The target was the bacterial acyl-CoA thioester hydrolase YbgC.

Target sequence: MPKSDFQFLHRLRVRWSEADMQGIVFNGHYLTYADVALTEYWRAIGYPYPSSIERLGVDWLVVKATLEYHAPARYDDELEIGVRVGRVGNSSIRFLLEMYRGETHLIDGEIIYVTVDPSTHAPVRVPQALRQAFGLPEGPTLPPPT

Starting antibody Fv, numbered sequentially along each chain: VH: EVQLVESGGGLIQPGGSLRLSCAASGLTGDPSGDSWVRQAPGKGLEWVSVIEDYGATGYADSVKGRFTISRDNSKNTLYLQMNSLRAEDTAVYYCARQGRFDRSWGQGTLVTVSS VL: DIQMTQSPSSLSASVGDRVTITCQASQDINYDVNWYQQKPGKAPKLLIYDANILHTGVPSRFSGSGSGTDFTFTISSLQPEDIATYYCQQYRKLPFTFGQGTRLEIK

Folding the sequences together gives this model.
Amino acid sequence: MPKSDFQFLHRLRVRWSEADMQGIVFNGHYLTYADVALTEYWRAIGYPYPSSIERLGVDWLVVKATLEYHAPARYDDELEIGVRVGRVGNSSIRFLLEMYRGETHLIDGEIIYVTVDPSTHAPVRVPQALRQAFGLPEGPTLPPPT
Amino acid sequence: EVQLVESGGGLIQPGGSLRLSCAASGLTGDPSGDSWVRQAPGKGLEWVSVIEDYGATGYADSVKGRFTISRDNSKNTLYLQMNSLRAEDTAVYYCARQGRFDRSWGQGTLVTVSS
Amino acid sequence: DIQMTQSPSSLSASVGDRVTITCQASQDINYDVNWYQQKPGKAPKLLIYDANILHTGVPSRFSGSGSGTDFTFTISSLQPEDIATYYCQQYRKLPFTFGQGTRLEIK
């Protein structure tokens, strides 16, 4: 999908320690970049981690991460990481990510979270407050805040 | 609109096995999960099993270890493998889809476990 | 497991009456309740989801309310075709339990 279709882009610069012996970002660091971008996405929609656990009554854990590498990033590249919600299941949230250097598409990512009971980690339904924050066209009418 | 059609029910002896199928047709969205629900004659509804969109499964305690839910997305078909059947498994079995826009039930298939 | 306690177990009312059925969850389930109608010999039909959202094509005389542990299903003016058994179901946590049902009859 075109970079311009992302409503949320996070920018970060590749640091010296992230480049490997081949002169490119070691493949594992892209998961860290995805996590950073997702952390800022959650903040941008009004649910920063971990303070939002109590407010929502749920925690969320990664259950699957998939990256596809099309081209490498290098030291001092400025990356733009697009984040969007691809699907929300009963207890799952599928995030889609694309990482760019300028207009060059470097990485595709898919990160699946499951919303869980904070004490037991058993899956629970994604709260309607989150579904509304993602901009989905469904959800109950919530009562006004007290 | 989604249509769900169950098949594979019938009469079976205790200890036997059956495999139920649920074929989905029509305009289907991305489902949040597919379920089996059963109703014993003259009784209420009992949730049996679910398969989530990311592949995780859940089972009622009464069927754990004996029943296996699965899905073939290429055929839009949900399955329930029922092993070690007992008389108390006698019920009409419904498949149900909990999608964004398609919260549909099939018409049910009767499973009778006769001792 | 989350138990759903539905009240009453059976109910008789006249055409035009306001009918109220309740479900109580054994723990907080936010808004994660479905309400179903089941007529004899038929599959259940979803009426209300997420506690208070009317499913597509369902008449506006049906409604739902509540959050947390206490949920209410209402028929504002009972019609002859509303003879059925009504069920609540939670889908907050596995297993996705049902209430025991309410048999509704018309006098």

All structures and outcomes came from computational prediction, and nothing was measured in a laboratory.

The first mutant, heavy p.Tyr54Gly in CDR-H2, was predicted to impair binding severely. The tyrosine had hydrogen-bonded to target Ser91 and rested against target Ser92 and Val114, and without it the model could not place the antibody reliably. An aromatic ring with a hydroxyl probably suited this partly polar, partly apolar surface, which glycine could not cover.

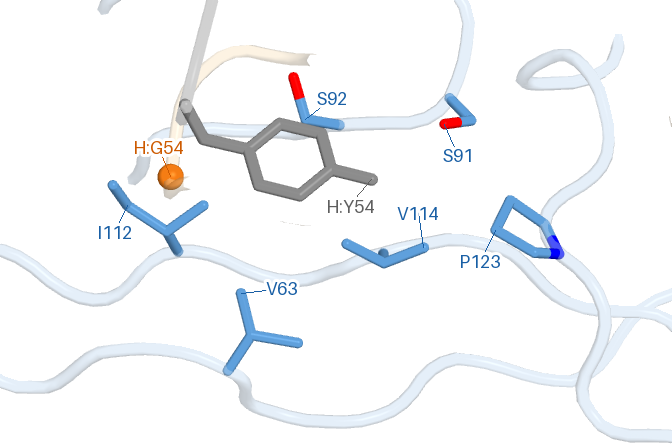
Heavy p.Tyr54Gly near target Ser91, Ser92 and Val114, with the old side chain gray, the new one orange and target residues blue. Here and below, any dashes link polar atoms that lie close in one sampled model; some don't hold up in repeat predictions, and the text doesn't count them.

Light p.Asp32Asn, in CDR-L1, ranked far worse than the parent. The aspartate had formed a salt bridge with target Arg125. Asparagine kept the size but removed the charge, which may have mattered in this parent, although the resulting complex was too uncertain to show why.

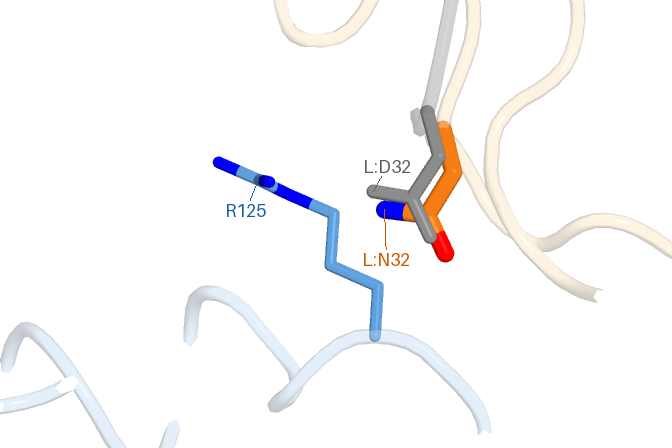
Light p.Asp32Asn beside target Arg125.

With light p.Arg92Ala in CDR-L3, the antibody was less likely to bind, by the model. The arginine had lain against target Val124 while its backbone hydrogen-bonded to that of target Arg125. No dependable arrangement emerged with alanine. Since alanine offers the same backbone groups, the side chain itself seemed to contribute.

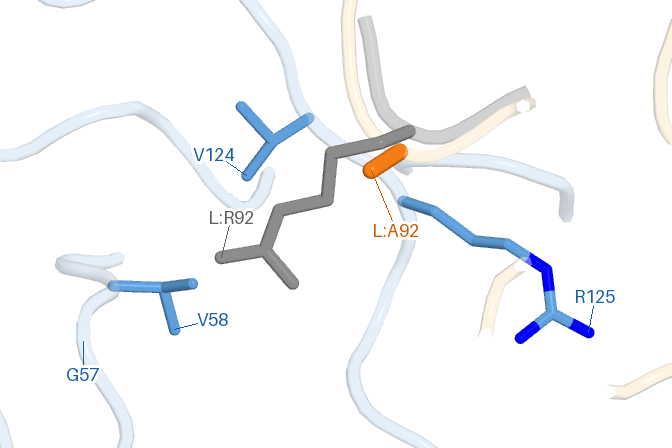
Light p.Arg92Ala near target Val124 and Arg125.

A mutant combining heavy p.Tyr54Gln, heavy p.Arg100Lys and light p.Tyr31Ile ranked far worse. It replaced the ring against target Ser92 and Val114, an arginine touching target Pro137 and Glu138, and a tyrosine against target Pro143. Its placement was unresolved. Losing heavy Tyr54 was a plausible cause, given the glycine result, but the edits could not be separated.

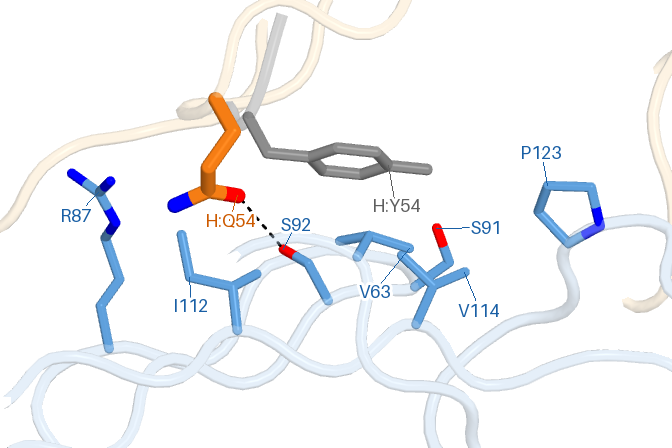
Heavy p.Tyr54Gln among target Ser91, Ser92, Ile112 and Val114.

Heavy p.Arg100Glu, in CDR-H3, was predicted to improve binding. The arginine had hydrogen-bonded to the backbone of target Pro137 and leaned on target Glu138. The glutamate only grazed target Leu136 and Pro137, and the antibody shifted on the target. These contacts did not explain the gain, but the arginine was evidently dispensable. This mutant became the parent.

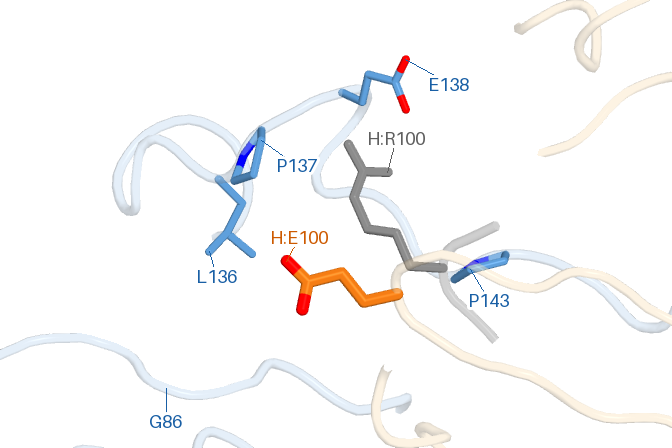
Heavy p.Arg100Glu near target Leu136, Pro137 and Glu138.

Light p.Arg92Ile ranked worse than this new parent. The backbone hydrogen bond to target Arg125 survived, but the antibody moved, and heavy Asp30 exchanged its salt bridge with target Arg87 for a hydrogen bond involving the backbone. Keeping the main-chain link was thus not enough, and a branched apolar side chain seemed a poor substitute for arginine.

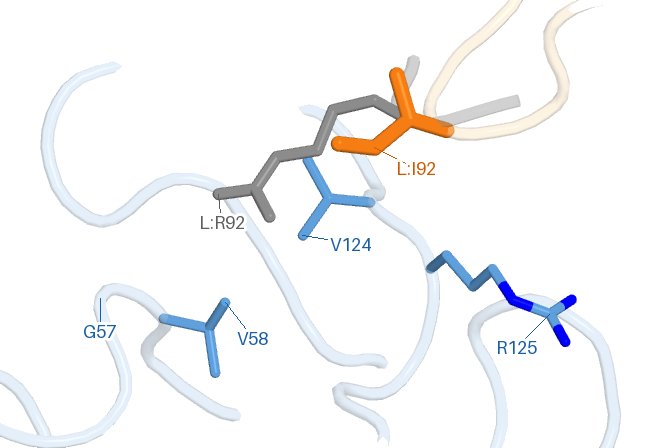
Light p.Arg92Ile beside target Val124 and Arg125.

Together, heavy p.Ala96Leu, light p.Asp32Glu and light p.Tyr49Phe were predicted to impair binding greatly. Only light Asp32 had made steady target contact, with Arg125, and the mutant gave no trustworthy complex. Glutamate kept the charge but added length, possibly too much. The larger heavy Leu96 or the hydroxyl lost from the light framework could equally have been responsible.

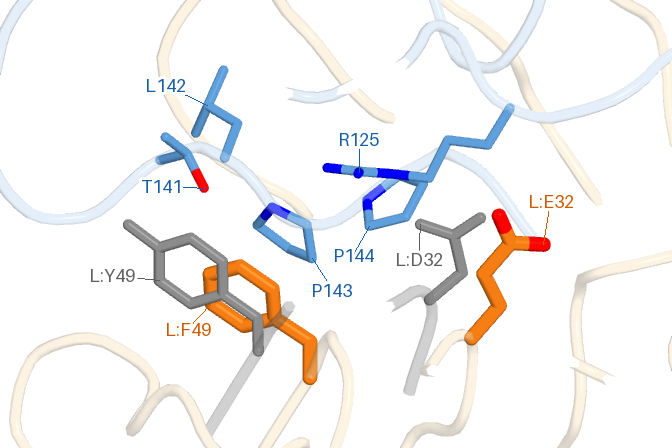
Light p.Tyr49Phe and p.Asp32Glu with target Arg125, Leu142, Pro143 and Pro144.

The mutant carrying heavy p.Pro31Asp, p.Ser32Thr and p.Gly99Trp was much less likely to bind, by the model. In CDR-H1, the proline had brushed target Arg87 and the serine had sat against target Gly89, while the CDR-H3 glycine had no lasting contact. Altered loop shapes or crowding by tryptophan might have been the cause, but the uncertain structure singled out no edit.

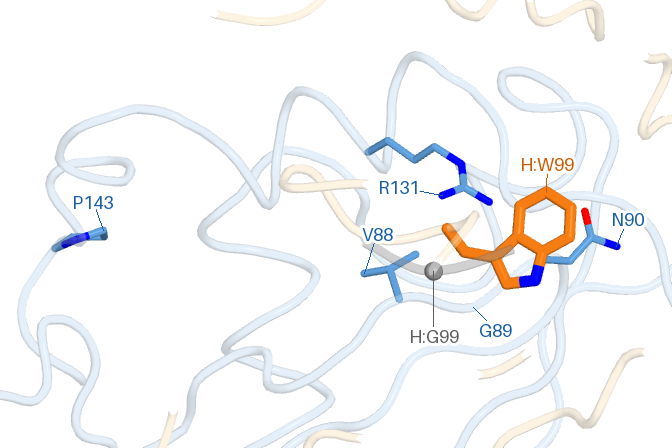
Heavy p.Gly99Trp near target Val88, Gly89 and Asn90.

Light p.Asn30Glu, in CDR-L1, ranked better. The asparagine had made no consistent contact, whereas the longer glutamate just reached target Pro127 and Gln128, which may have extended the interface. As the antibody shifted, heavy Asp30 again traded its salt bridge with target Arg87 for a backbone hydrogen bond, so that exchange alone did not decide outcomes. The edit was carried forward.

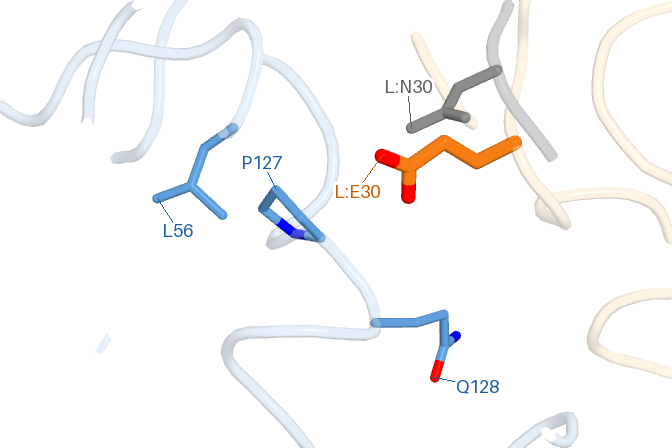
Light p.Asn30Glu beside target Pro127 and Gln128.

For light p.Arg92Tyr, the model predicted a large impairment of binding. Arginine had supplied contact with target Val124 and the backbone bond to target Arg125, and with tyrosine the antibody found no clear position. Alongside the alanine and isoleucine results, this suggested a preference for a long, flexible, positively charged side chain.

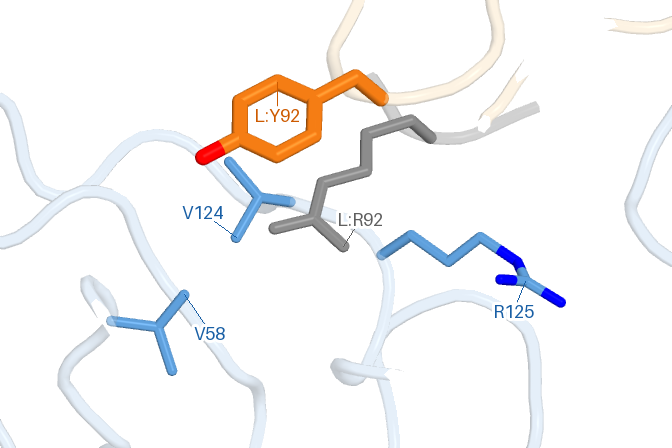
Light p.Arg92Tyr near target Val58, Val124 and Arg125.

Light p.Tyr31Ile, p.Asp32Ser and p.Leu94Gln, made together, were predicted to improve binding. Isoleucine kept the tyrosine's contact with target Gln128 but not with target Leu142. Serine gave up the salt bridge and only skimmed target Arg125, and light position 94 remained without steady contact. The antibody resettled, bringing heavy Pro31 against target Arg87 and light Glu30 against target Pro127, while heavy Asp30 lost its hydrogen bond.

No single edit could be credited. Still, charge at light position 32 was not essential in this setting, so the asparagine result probably reflected fit or context as well. All three edits passed into the parent.

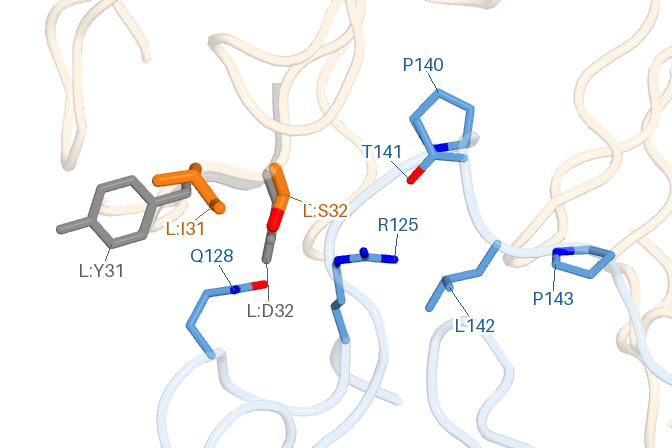
Light p.Tyr31Ile and p.Asp32Ser with target Arg125, Gln128 and Leu142.

Heavy p.Asp53Glu, in CDR-H2, ranked worse. The aspartate had hydrogen-bonded to target Ser92, whereas glutamate formed a salt bridge with target Arg87 instead. The antibody moved, parting heavy Pro31 from target Arg87 and light Glu30 from target Pro127. The extra methylene apparently gained an ion pair at the expense of the wider fit.

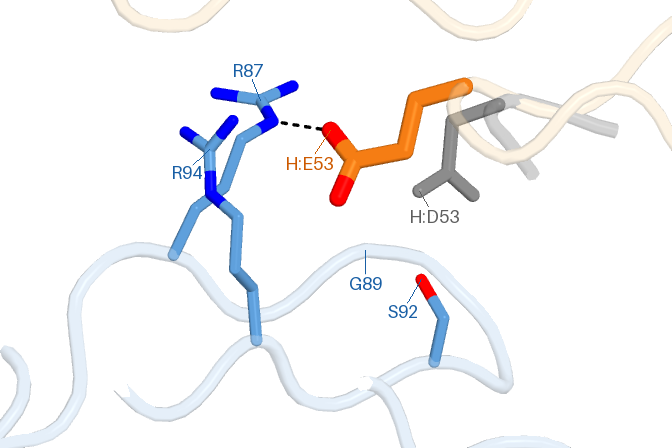
Heavy p.Asp53Glu between target Arg87 and Ser92.

Combining heavy p.Asp53Glu, heavy p.Gln98Arg and light p.Arg92Tyr made the antibody less likely to bind, by the model. The glutamate lost the hydrogen bond to target Ser92, while the tyrosine this time preserved the contacts with target Val124 and Arg125. In a shifted complex, heavy Arg98 and light Tyr91 reached target Pro145, and light Tyr49 met target Pro144. However, heavy Pro31 and light Glu30 lost the same contacts as before, and light Lys93 lost its salt bridge with target Asp117. New contacts with the target's tail seemingly did not compensate, though no edit was isolated.

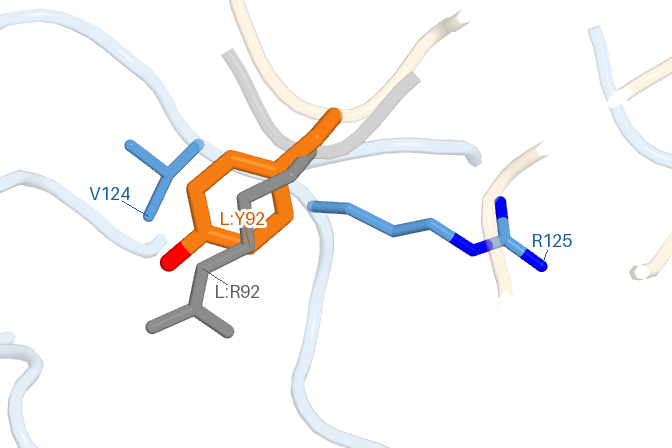
Light p.Arg92Tyr next to target Val124 and Arg125.

Light p.Leu54Val, in CDR-L2, left predicted binding essentially unchanged. Neither residue made steady contact with the target, which probably explained why the smaller apolar side chain was tolerated. The parent was retained.

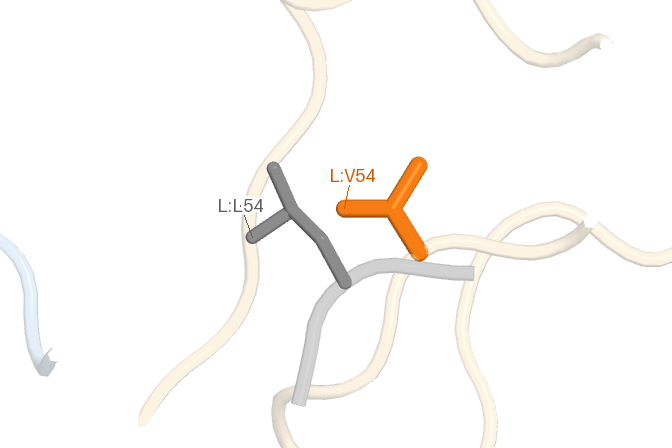
Light p.Leu54Val, with no target residue close enough to be drawn.

The best design carried heavy p.Arg100Glu and light p.Asn30Glu, p.Tyr31Ile, p.Asp32Ser and p.Leu94Gln. It ranked far better than the starting antibody, and its interface was modelled with confidence.

Final sequence: VH: EVQLVESGGGLIQPGGSLRLSCAASGLTGDPSGDSWVRQAPGKGLEWVSVIEDYGATGYADSVKGRFTISRDNSKNTLYLQMNSLRAEDTAVYYCARQGEFDRSWGQGTLVTVSS VL: DIQMTQSPSSLSASVGDRVTITCQASQDIEISVNWYQQKPGKAPKLLIYDANILHTGVPSRFSGSGSGTDFTFTISSLQPEDIATYYCQQYRKQPFTFGQGTRLEIK

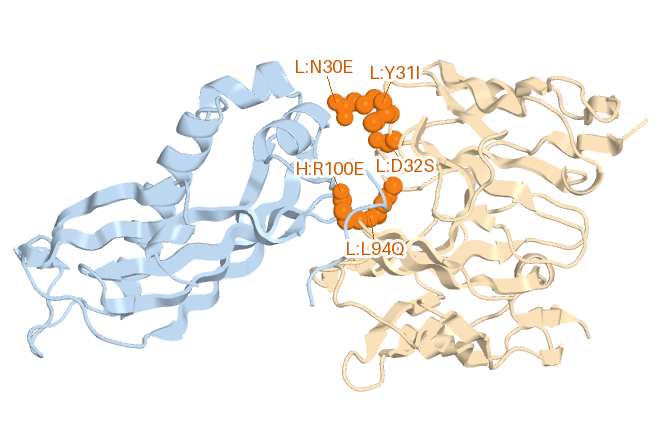
The final complex, with the target pale blue, the antibody pale orange and side chains that differ from the start as orange spheres.

On the heavy chain, the predictions favored aromatic Tyr54 against target Ser92 and Val114, the short acid Asp53 hydrogen-bonded to target Ser92, and Pro31 against target Arg87. Glutamate was preferred to arginine at heavy position 100.

On the light chain, they favored long, basic side chains at positions 92 and 93, both against target Val124, with Arg92 joined backbone to backbone with target Arg125 and Lys93 paired with target Asp117. Light Asp50 supplied a salt bridge to target Arg125, and light Tyr91 lay against that arginine and made a backbone hydrogen bond to target Asn90. Light Glu30 reached target Pro127 and the backbone of target Gln128, accompanied by apolar Ile31 and small Ser32.

The predictions disfavored removing the ring of heavy Tyr54, lengthening heavy Asp53, replacing light Arg92 with alanine, isoleucine or tyrosine, and placing asparagine at light position 32. Overall, they favored a close fit across both chains over any one added salt bridge.